Engineer: This site on an Actinomycetes diadenosine tetraphosphate hydrolase combines aromatic and aliphatic side chains with the polar backbone of a strand. How does a 63-residue minibinder cover the greasy surface while satisfying those polar groups?

Target: MTNNCWFCTDDRGTDAPPGGWFLDDGTWRAGAAPPSMAAAGTVILEARRHVVDQGGFDEHEAATFVPVVGGLLAAMRTGLGCERVYQWSTMAAFEHFHVWLLPWRTSSLHEGPAHLVDVVHHPASDAEAAEAAARVAASMGVPA

Starting binder: MTEKEFILRLQRVTAEELAAGTFGEKSNVLDANGEILKFSKEERMALSKAFLELADKFEKENS

Here is the predicted structure of the unmutated complex.
Amino acid sequence: MTNNCWFCTDDRGTDAPPGGWFLDDGTWRAGAAPPSMAAAGTVILEARRHVVDQGGFDEHEAATFVPVVGGLLAAMRTGLGCERVYQWSTMAAFEHFHVWLLPWRTSSLHEGPAHLVDVVHHPASDAEAAEAAARVAASMGVPA
Amino acid sequence: MTEKEFILRLQRVTAEELAAGTFGEKSNVLDANGEILKFSKEERMALSKAFLELADKFEKENS
């Protein structure tokens, strides 16, 4: 555990994101992104262990990563009605593996880089983030 | 680090990478097909500006 890593802090574990942790299996944890950073429905999937990137995964992490991401994407599609999910890696600022999952809907104004600008320019309220997280949580594990 | 420190660091480092043209060396975005999303200079500068504006707003509201 690295002292200057937000993902490893006790506060991160006890101050659950708006709507709570909708995935926490001891290896992976997922919840709403901080609402001040992004539009409602944005999700962070993070490794519980302080590992830098996929090259550092242990055997269990490597075996479970793809199924976990797939389950989250399915839950986001069902719960949020999104048709695409962008995956954003921000490893330059942090050495703890995590992925941002950004929903895109047909009603969205833009695609690609312009959509990312829209997401950043329309940060969520705590209530909006919690409502979106609840929809994703209700969809976790629902057969496609 | 605190949640405030995380948010500001992410926004400012990402903005710096976008402005410098080094986004893609340690940070990237994948589209729905798993392919790296490519940015024009105009697109990366617009996103850089958006992150800086959001960081400034967040810092003022949480100072």
């Amino acid at each position: 555990m690295t002292n200057n890593c937000w993902f490893c802090t006790d506060d991160r574990g006890t101050d659950a994101p708006p709507g709570g942790w909708f995935l926490d299996d001891g290896t992976w944890r997922a919840g709403a992104a901080p609402p001040s950073m992004a539009a409602a429905g944005t999700v962070i999937l993070e490794a519980r262990r302080h590992v830098v990137d996929q090259g550092g995964f242990d055997e269990h992490e490597a075996a479970t990563f793809v199924p976990v991401v797939g389950g989250l994407l399915a839950a986001m599609r069902t719960g949020l009605g999104c048709e695409r999910v962008y995956q954003w890696s921000t490893m330059a600022a942090f050495e703890h593996f995590h992925v941002w999952l950004l929903p895109w809907r047909t009603s969205s104004l833009h695609e690609g880089p312009a959509h990312l600008v829209d997401v950043v320019h329309h940060p969520a309220s705590d209530a909006e983030a919690a409502e979106a997280a609840a929809r994703v949580a209700a969809s976790m594990g629902v057969p496609a | 680090m605190t949640e405030k420190e995380f948010i500001l660091r992410l926004q400012r480092v990402t903005a710096e990478e976008l402005a410098a043209g080094t986004f893609g060396e340690k940070s990237n975005v994948l589209d729905a097909n798993g392919e790296i999303l490519k940015f024009s200079k105009e697109e990366r500068m617009a996103l850089s500006k958006a992150f800086l504006e959001l960081a400034d707003k967040f810092e003022k509201e949480n100072s």

Analyst: It starts with two helices against the surface and a short strand paired with the target's. All structures and binding effects here are computed, not measured. Each step swaps binder residues in the reference, the best design so far.

Engineer: Would leucine 37 to methionine loosen the binder's grip?

Analyst: No, its predicted grip stays about the same. This loop residue keeps the target's Tyr86, Gly112 and Pro113 and also reaches Leu116. Either hydrophobic chain seems adequate, and ties leave the reference unchanged.

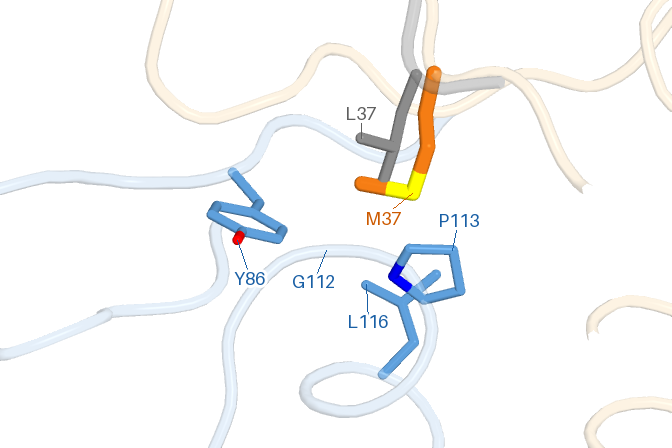
Leucine 37 (gray) to methionine (orange), with target Tyr86, Gly112, Pro113 and Leu116 in blue. Here and below, any dashes link polar atoms that lie close in one sampled model; the text counts only contacts that most of the models share.

Engineer: What does isoleucine 7 to methionine do to binding?

Analyst: Neutral, as modelled. From the first helix, isoleucine rests against target Pro34 and Met37. Methionine adds Ser36, without evident benefit.

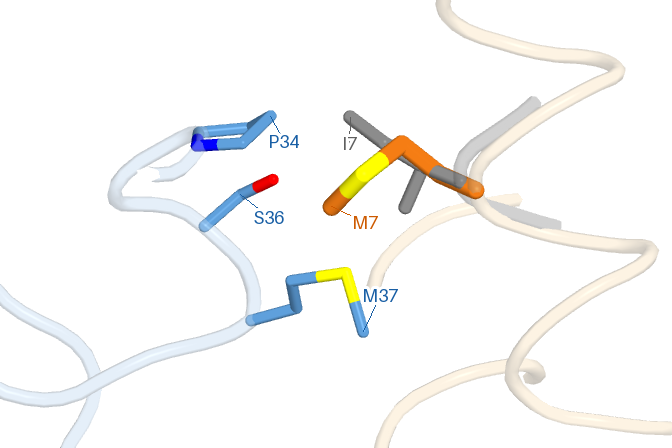
Isoleucine 7 to methionine, with target Pro34, Ser36 and Met37.

Engineer: Sort asparagine 28 to serine: stronger binder, weaker binder or no change?

Analyst: No change is predicted. This strand position bonds to target Ser89 backbone to backbone, which either residue can do. Binder Leu37 loses contact with target Tyr86.

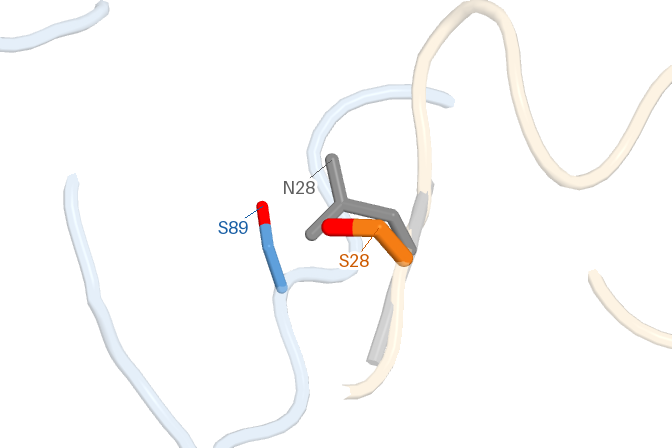
Asparagine 28 to serine, with target Ser89.

Engineer: Would threonine 2 to tryptophan, together with phenylalanine 39 to tyrosine, cost any grip?

Analyst: Yes, predicted grip loosens sharply, and the binder cannot be placed reliably. Of these loop residues, Thr2 only grazes target Trp6, while Phe39 lies against target Pro113 and Leu116. A bulky indole or an added hydroxyl might fit poorly, but neither swap is isolated.

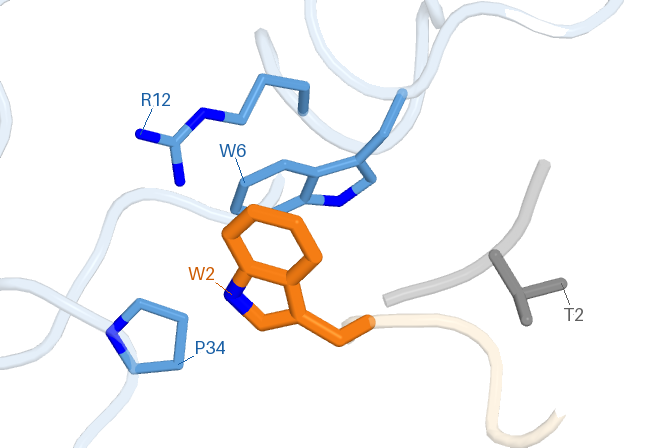
Threonine 2 to tryptophan, overlaid on the reference pose, with target Trp6, Arg12 and Pro34.

Engineer: What's the effect of glutamate 17 to valine?

Analyst: Strongly negative, by prediction. Glutamate reaches from the first helix to target Ala92, and valine yields no trustworthy complex. Its short, branched side chain may lack the reach or suit the helix less.

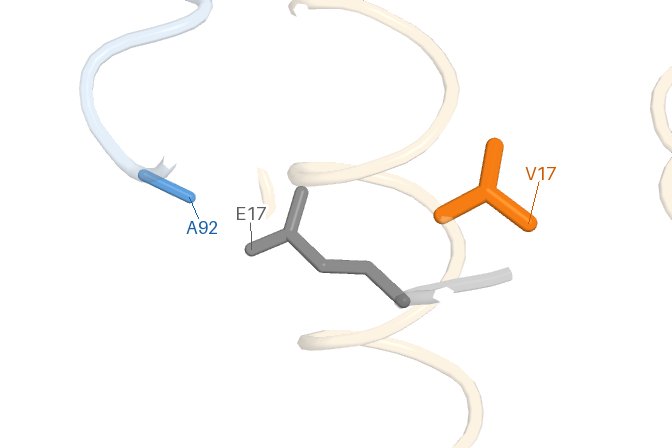
Glutamate 17 to valine, overlaid on the reference pose, with target Ala92.

Engineer: Is phenylalanine 58 to valine stronger, weaker or unchanged?

Analyst: Essentially unchanged in the prediction. This second-helix position nearly lets go of target Ser36, suggesting a peripheral contact. Meanwhile, binder Glu3 and Leu37 pick up target Pro34 and Leu116, respectively.

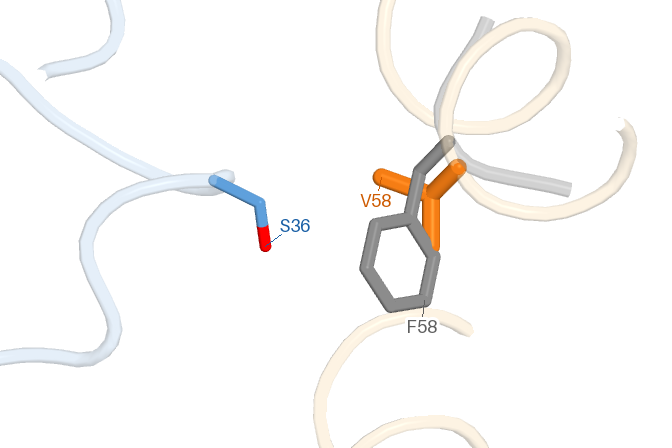
Phenylalanine 58 to valine, with target Ser36.

Engineer: Would lysine 26 to arginine weaken the hold?

Analyst: No, the modelled hold is similar. The loop keeps its positive charge and its contact with target Ala92, although its backbone hydrogen bonds to Met91 and Ala92 disappear.

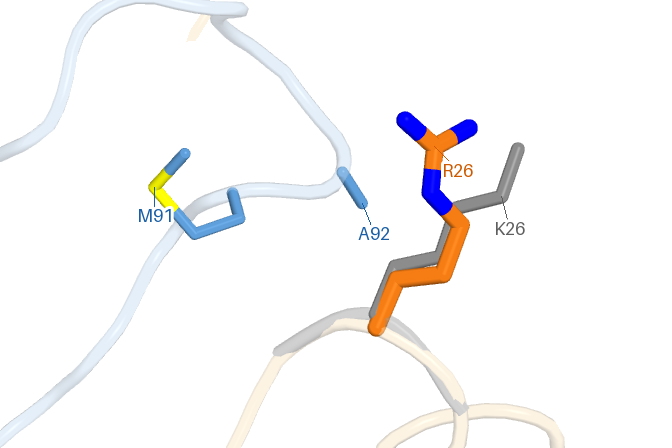
Lysine 26 to arginine, with target Met91 and Ala92.

Engineer: A verdict on isoleucine 7 to threonine?

Analyst: Neutral, as computed. The smaller residue keeps target Met37 but loses Pro34. Binder Glu3 takes up that contact, perhaps compensating, and binder Leu37 gains target Leu116.

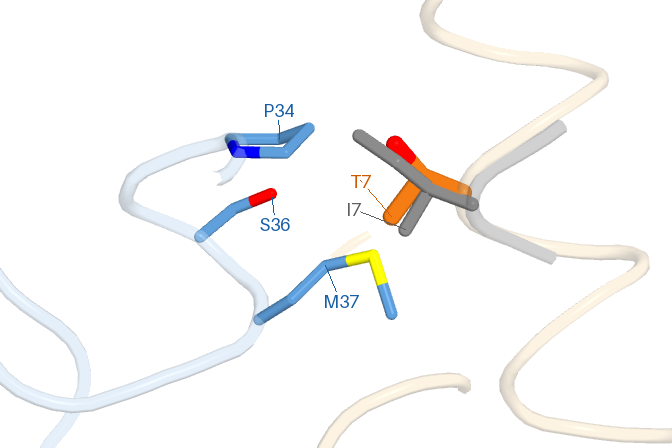
Isoleucine 7 to threonine, with target Pro34, Ser36 and Met37.

Engineer: Where does glutamate 43 to arginine fall: stronger, weaker or no change?

Analyst: Weaker, by prediction. Glutamate in the second helix touches target Pro113, while the arginine variant has no dependable placement. Reversed charge or extra length could be responsible, but that contact doesn't settle it.

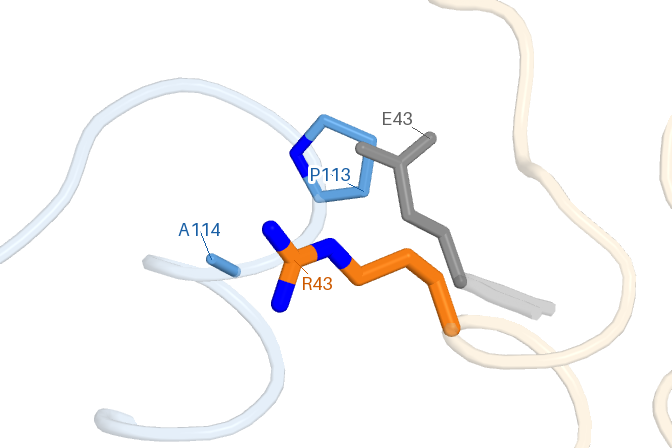
Glutamate 43 to arginine, with target Pro113 and Ala114.

Engineer: Would leucine 54 to alanine lose grip?

Analyst: No, predicted grip tightens greatly, and this becomes the reference. Leucine in the second helix meets target Met37, Val120 and Pro123, whereas alanine just brushes Val120. Elsewhere, binder Gln11 gains target Met37 and binder Ser27 hydrogen-bonds to target Thr90, though binder Met1 leaves target Asn4. Removing bulk plausibly lets the rest of the binder seat better.

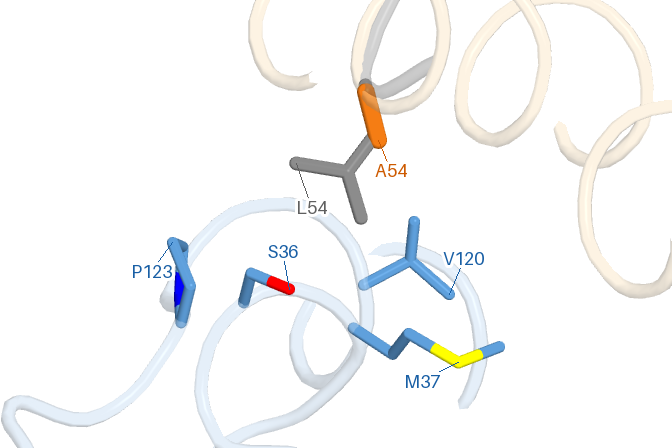
Leucine 54 to alanine, with target Ser36, Met37, Val120 and Pro123.

Engineer: How does valine 13 to glutamate affect binding?

Analyst: The predicted effect is neutral. This first-helix position keeps target Ala93 and loses Ala92. Among other shifts, binder Ser27 loses its hydrogen bond to target Thr90, apparently at little cost. Valine stays.

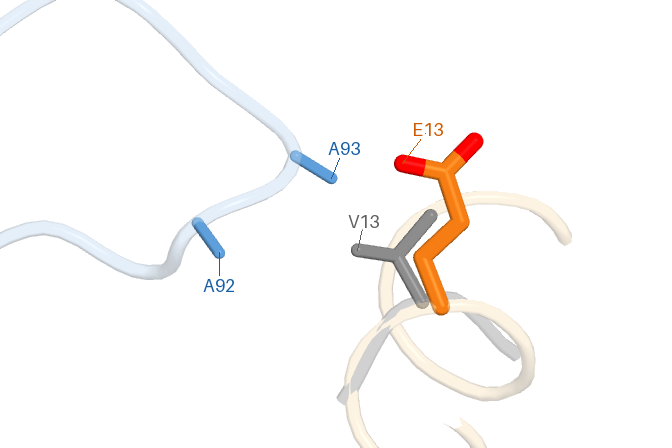
Valine 13 to glutamate, with target Ala92 and Ala93.

Engineer: Stronger, weaker or no change for serine 27 to leucine?

Analyst: A weaker binder is predicted. On the strand, leucine touches target Trp88 and Thr90 but cannot make serine's hydrogen bond. Since the previous step loses that bond harmlessly, crowding seems the likelier cause.

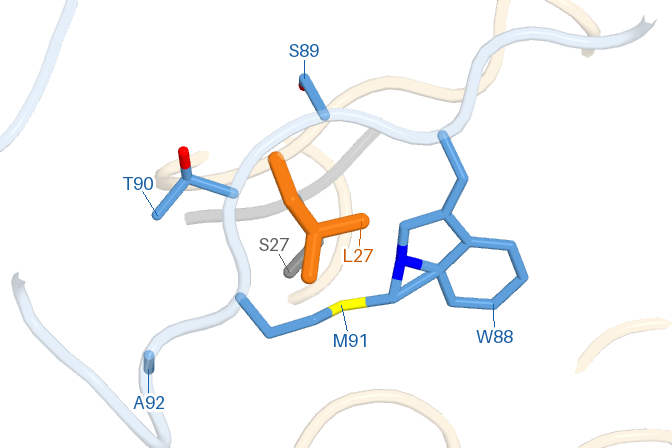
Serine 27 to leucine, with target Trp88 through Ala92.

Engineer: Would phenylalanine 39 to glutamine loosen the grip?

Analyst: Yes, severely in the prediction, leaving the bound arrangement uncertain. The ring covers target Pro113 and Leu116, a nonpolar patch that an amide probably serves poorly. The earlier tyrosine also adds polarity here, though alongside another swap.

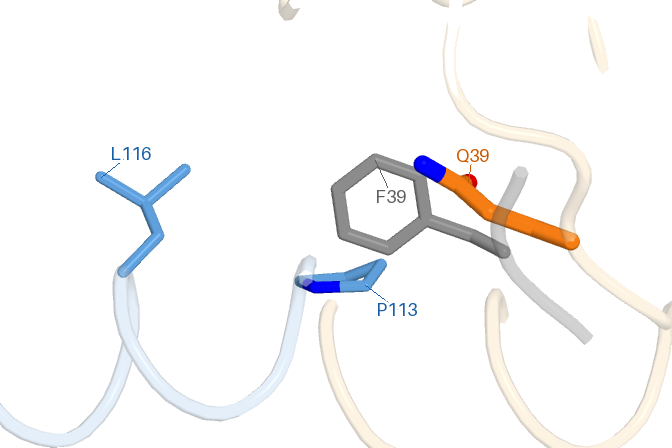
Phenylalanine 39 to glutamine, with target Pro113 and Leu116.

Engineer: What's the effect of phenylalanine 51 to leucine?

Analyst: Positive, as modelled, so it joins Ala54 in the reference. This second-helix position keeps target Val120 and gives up Trp88, which binder Phe23 also leaves. Binder Leu10 gains target Thr90 and Ala93. Again, a smaller residue on one helix may help the other settle.

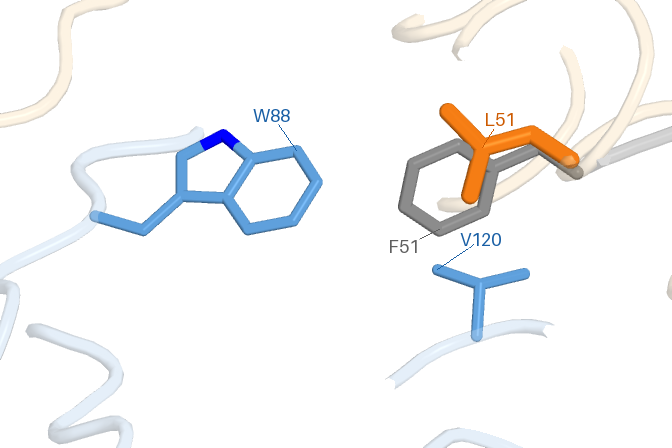
Phenylalanine 51 to leucine, with target Trp88 and Val120.

Engineer: Sort leucine 10 to tyrosine plus alanine 32 to proline: stronger, weaker or no change?

Analyst: Stronger, by prediction, and both carry forward. In the first helix, tyrosine retains leucine's contacts with target Met37, Thr90, Ala93, Phe94 and Trp100, adds Phe7 and His98, and hydrogen-bonds to His98 and Trp100. Proline keeps target Arg84, adds Tyr86 and may stiffen its loop. This step cannot divide the credit.

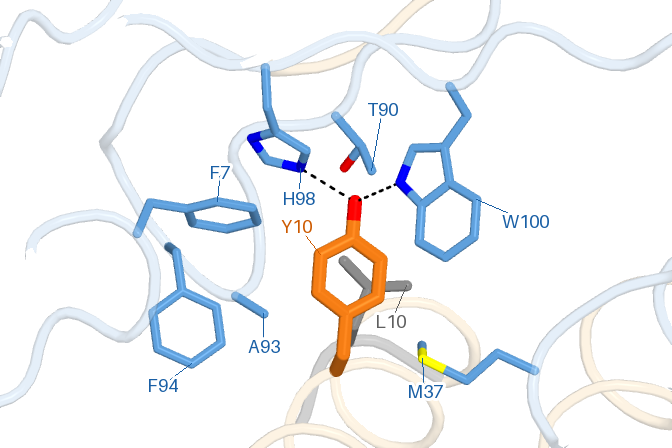
Leucine 10 to tyrosine, with target residues including Phe7, Phe94, His98 and Trp100.

Engineer: Would arginine 9 to proline with serine 27 to methionine lose grip?

Analyst: Yes, expected grip falls steeply, with no credible complex. Arg9 hydrogen-bonds to the backbone of target Ala93 and leans on Phe94, while binder Ser27 touches target Thr90. Proline could disrupt the first helix, and methionine could crowd the strand. Either or both may matter.

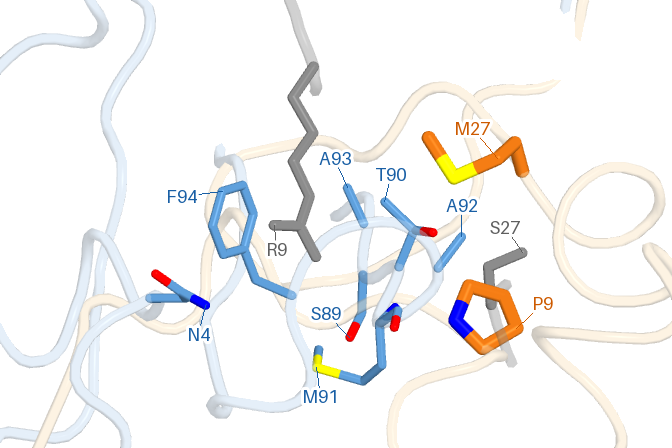
Arginine 9 to proline and serine 27 to methionine, overlaid on the reference pose, with target Asn4 and Ser89 through Phe94.

Engineer: What does tyrosine 10 to threonine do to binding?

Analyst: It is predicted to be neutral, so tyrosine stays. Threonine keeps only target Met37 and loses both hydrogen bonds, while binder Phe6 gains target Pro34 and Trp100, perhaps filling in. Tyrosine's network thus looks dispensable, and Pro32 may contribute to the earlier gain.

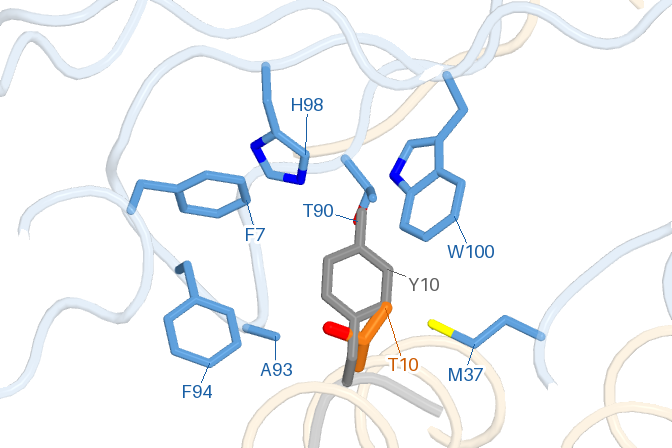
Tyrosine 10 to threonine, with target residues including Met37, His98 and Trp100.

Engineer: Is phenylalanine 6 to threonine with serine 27 to leucine stronger, weaker or unchanged?

Analyst: Far weaker, as computed. In the first helix, threonine keeps target Trp6 and Phe94 but loses Phe7 and Met37. Binder Leu27 leaves target Thr90 and only skims Trp88. Lost aromatic packing probably hurts, but leucine 27 is unfavorable alone in an earlier reference, so the blame may be shared.

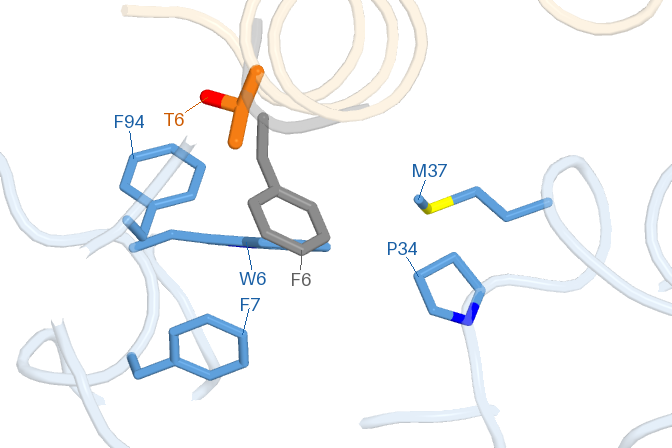
Phenylalanine 6 to threonine, with target Trp6, Phe7, Pro34, Met37 and Phe94.

Engineer: Which design ranks highest overall?

Analyst: The one carrying Tyr10, Pro32, Leu51 and Ala54. Its predicted binding is far better than the start's, and its interface is modelled with confidence.

Its sequence: MTEKEFILRYQRVTAEELAAGTFGEKSNVLDPNGEILKFSKEERMALSKALLEAADKFEKENS

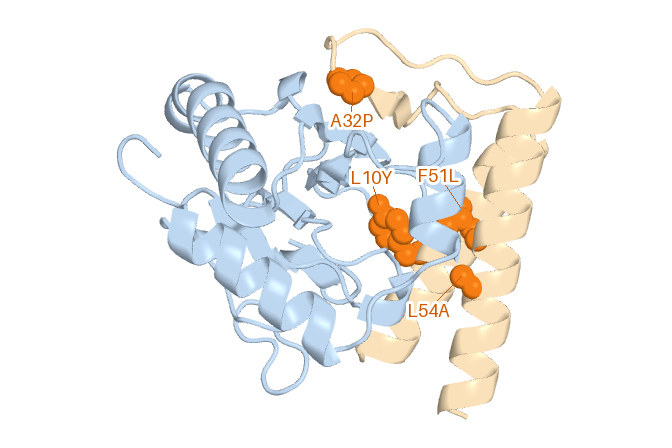
The final complex, with the target pale blue, the binder pale orange and side chains that differ from the start as orange spheres.

Engineer: What does this target want from a binder?

Analyst: The predictions favor hydrophobic packing on both sides of a paired strand. Binder residues 28 and 30 bond to the backbone of target Ser89 and Gln87, binder Phe39 covers target Pro113, and binder Phe6 meets the target's Trp6, Phe7 and Phe94. They also favor keeping the binder's Glu17, Glu43 and probably Arg9, adding Tyr10 with Pro32, and using the smaller Leu51 and Ala54 opposite target Val120.

Binder positions 7, 10, 13, 26, 28, 37 and 58 tolerate the alternatives tried. The predictions argue against bulk at 27 or 54, polarity at 39, valine at 17, arginine at 43 and, less certainly, proline within the first helix. Overall fit appears to matter more than how much any one side chain touches.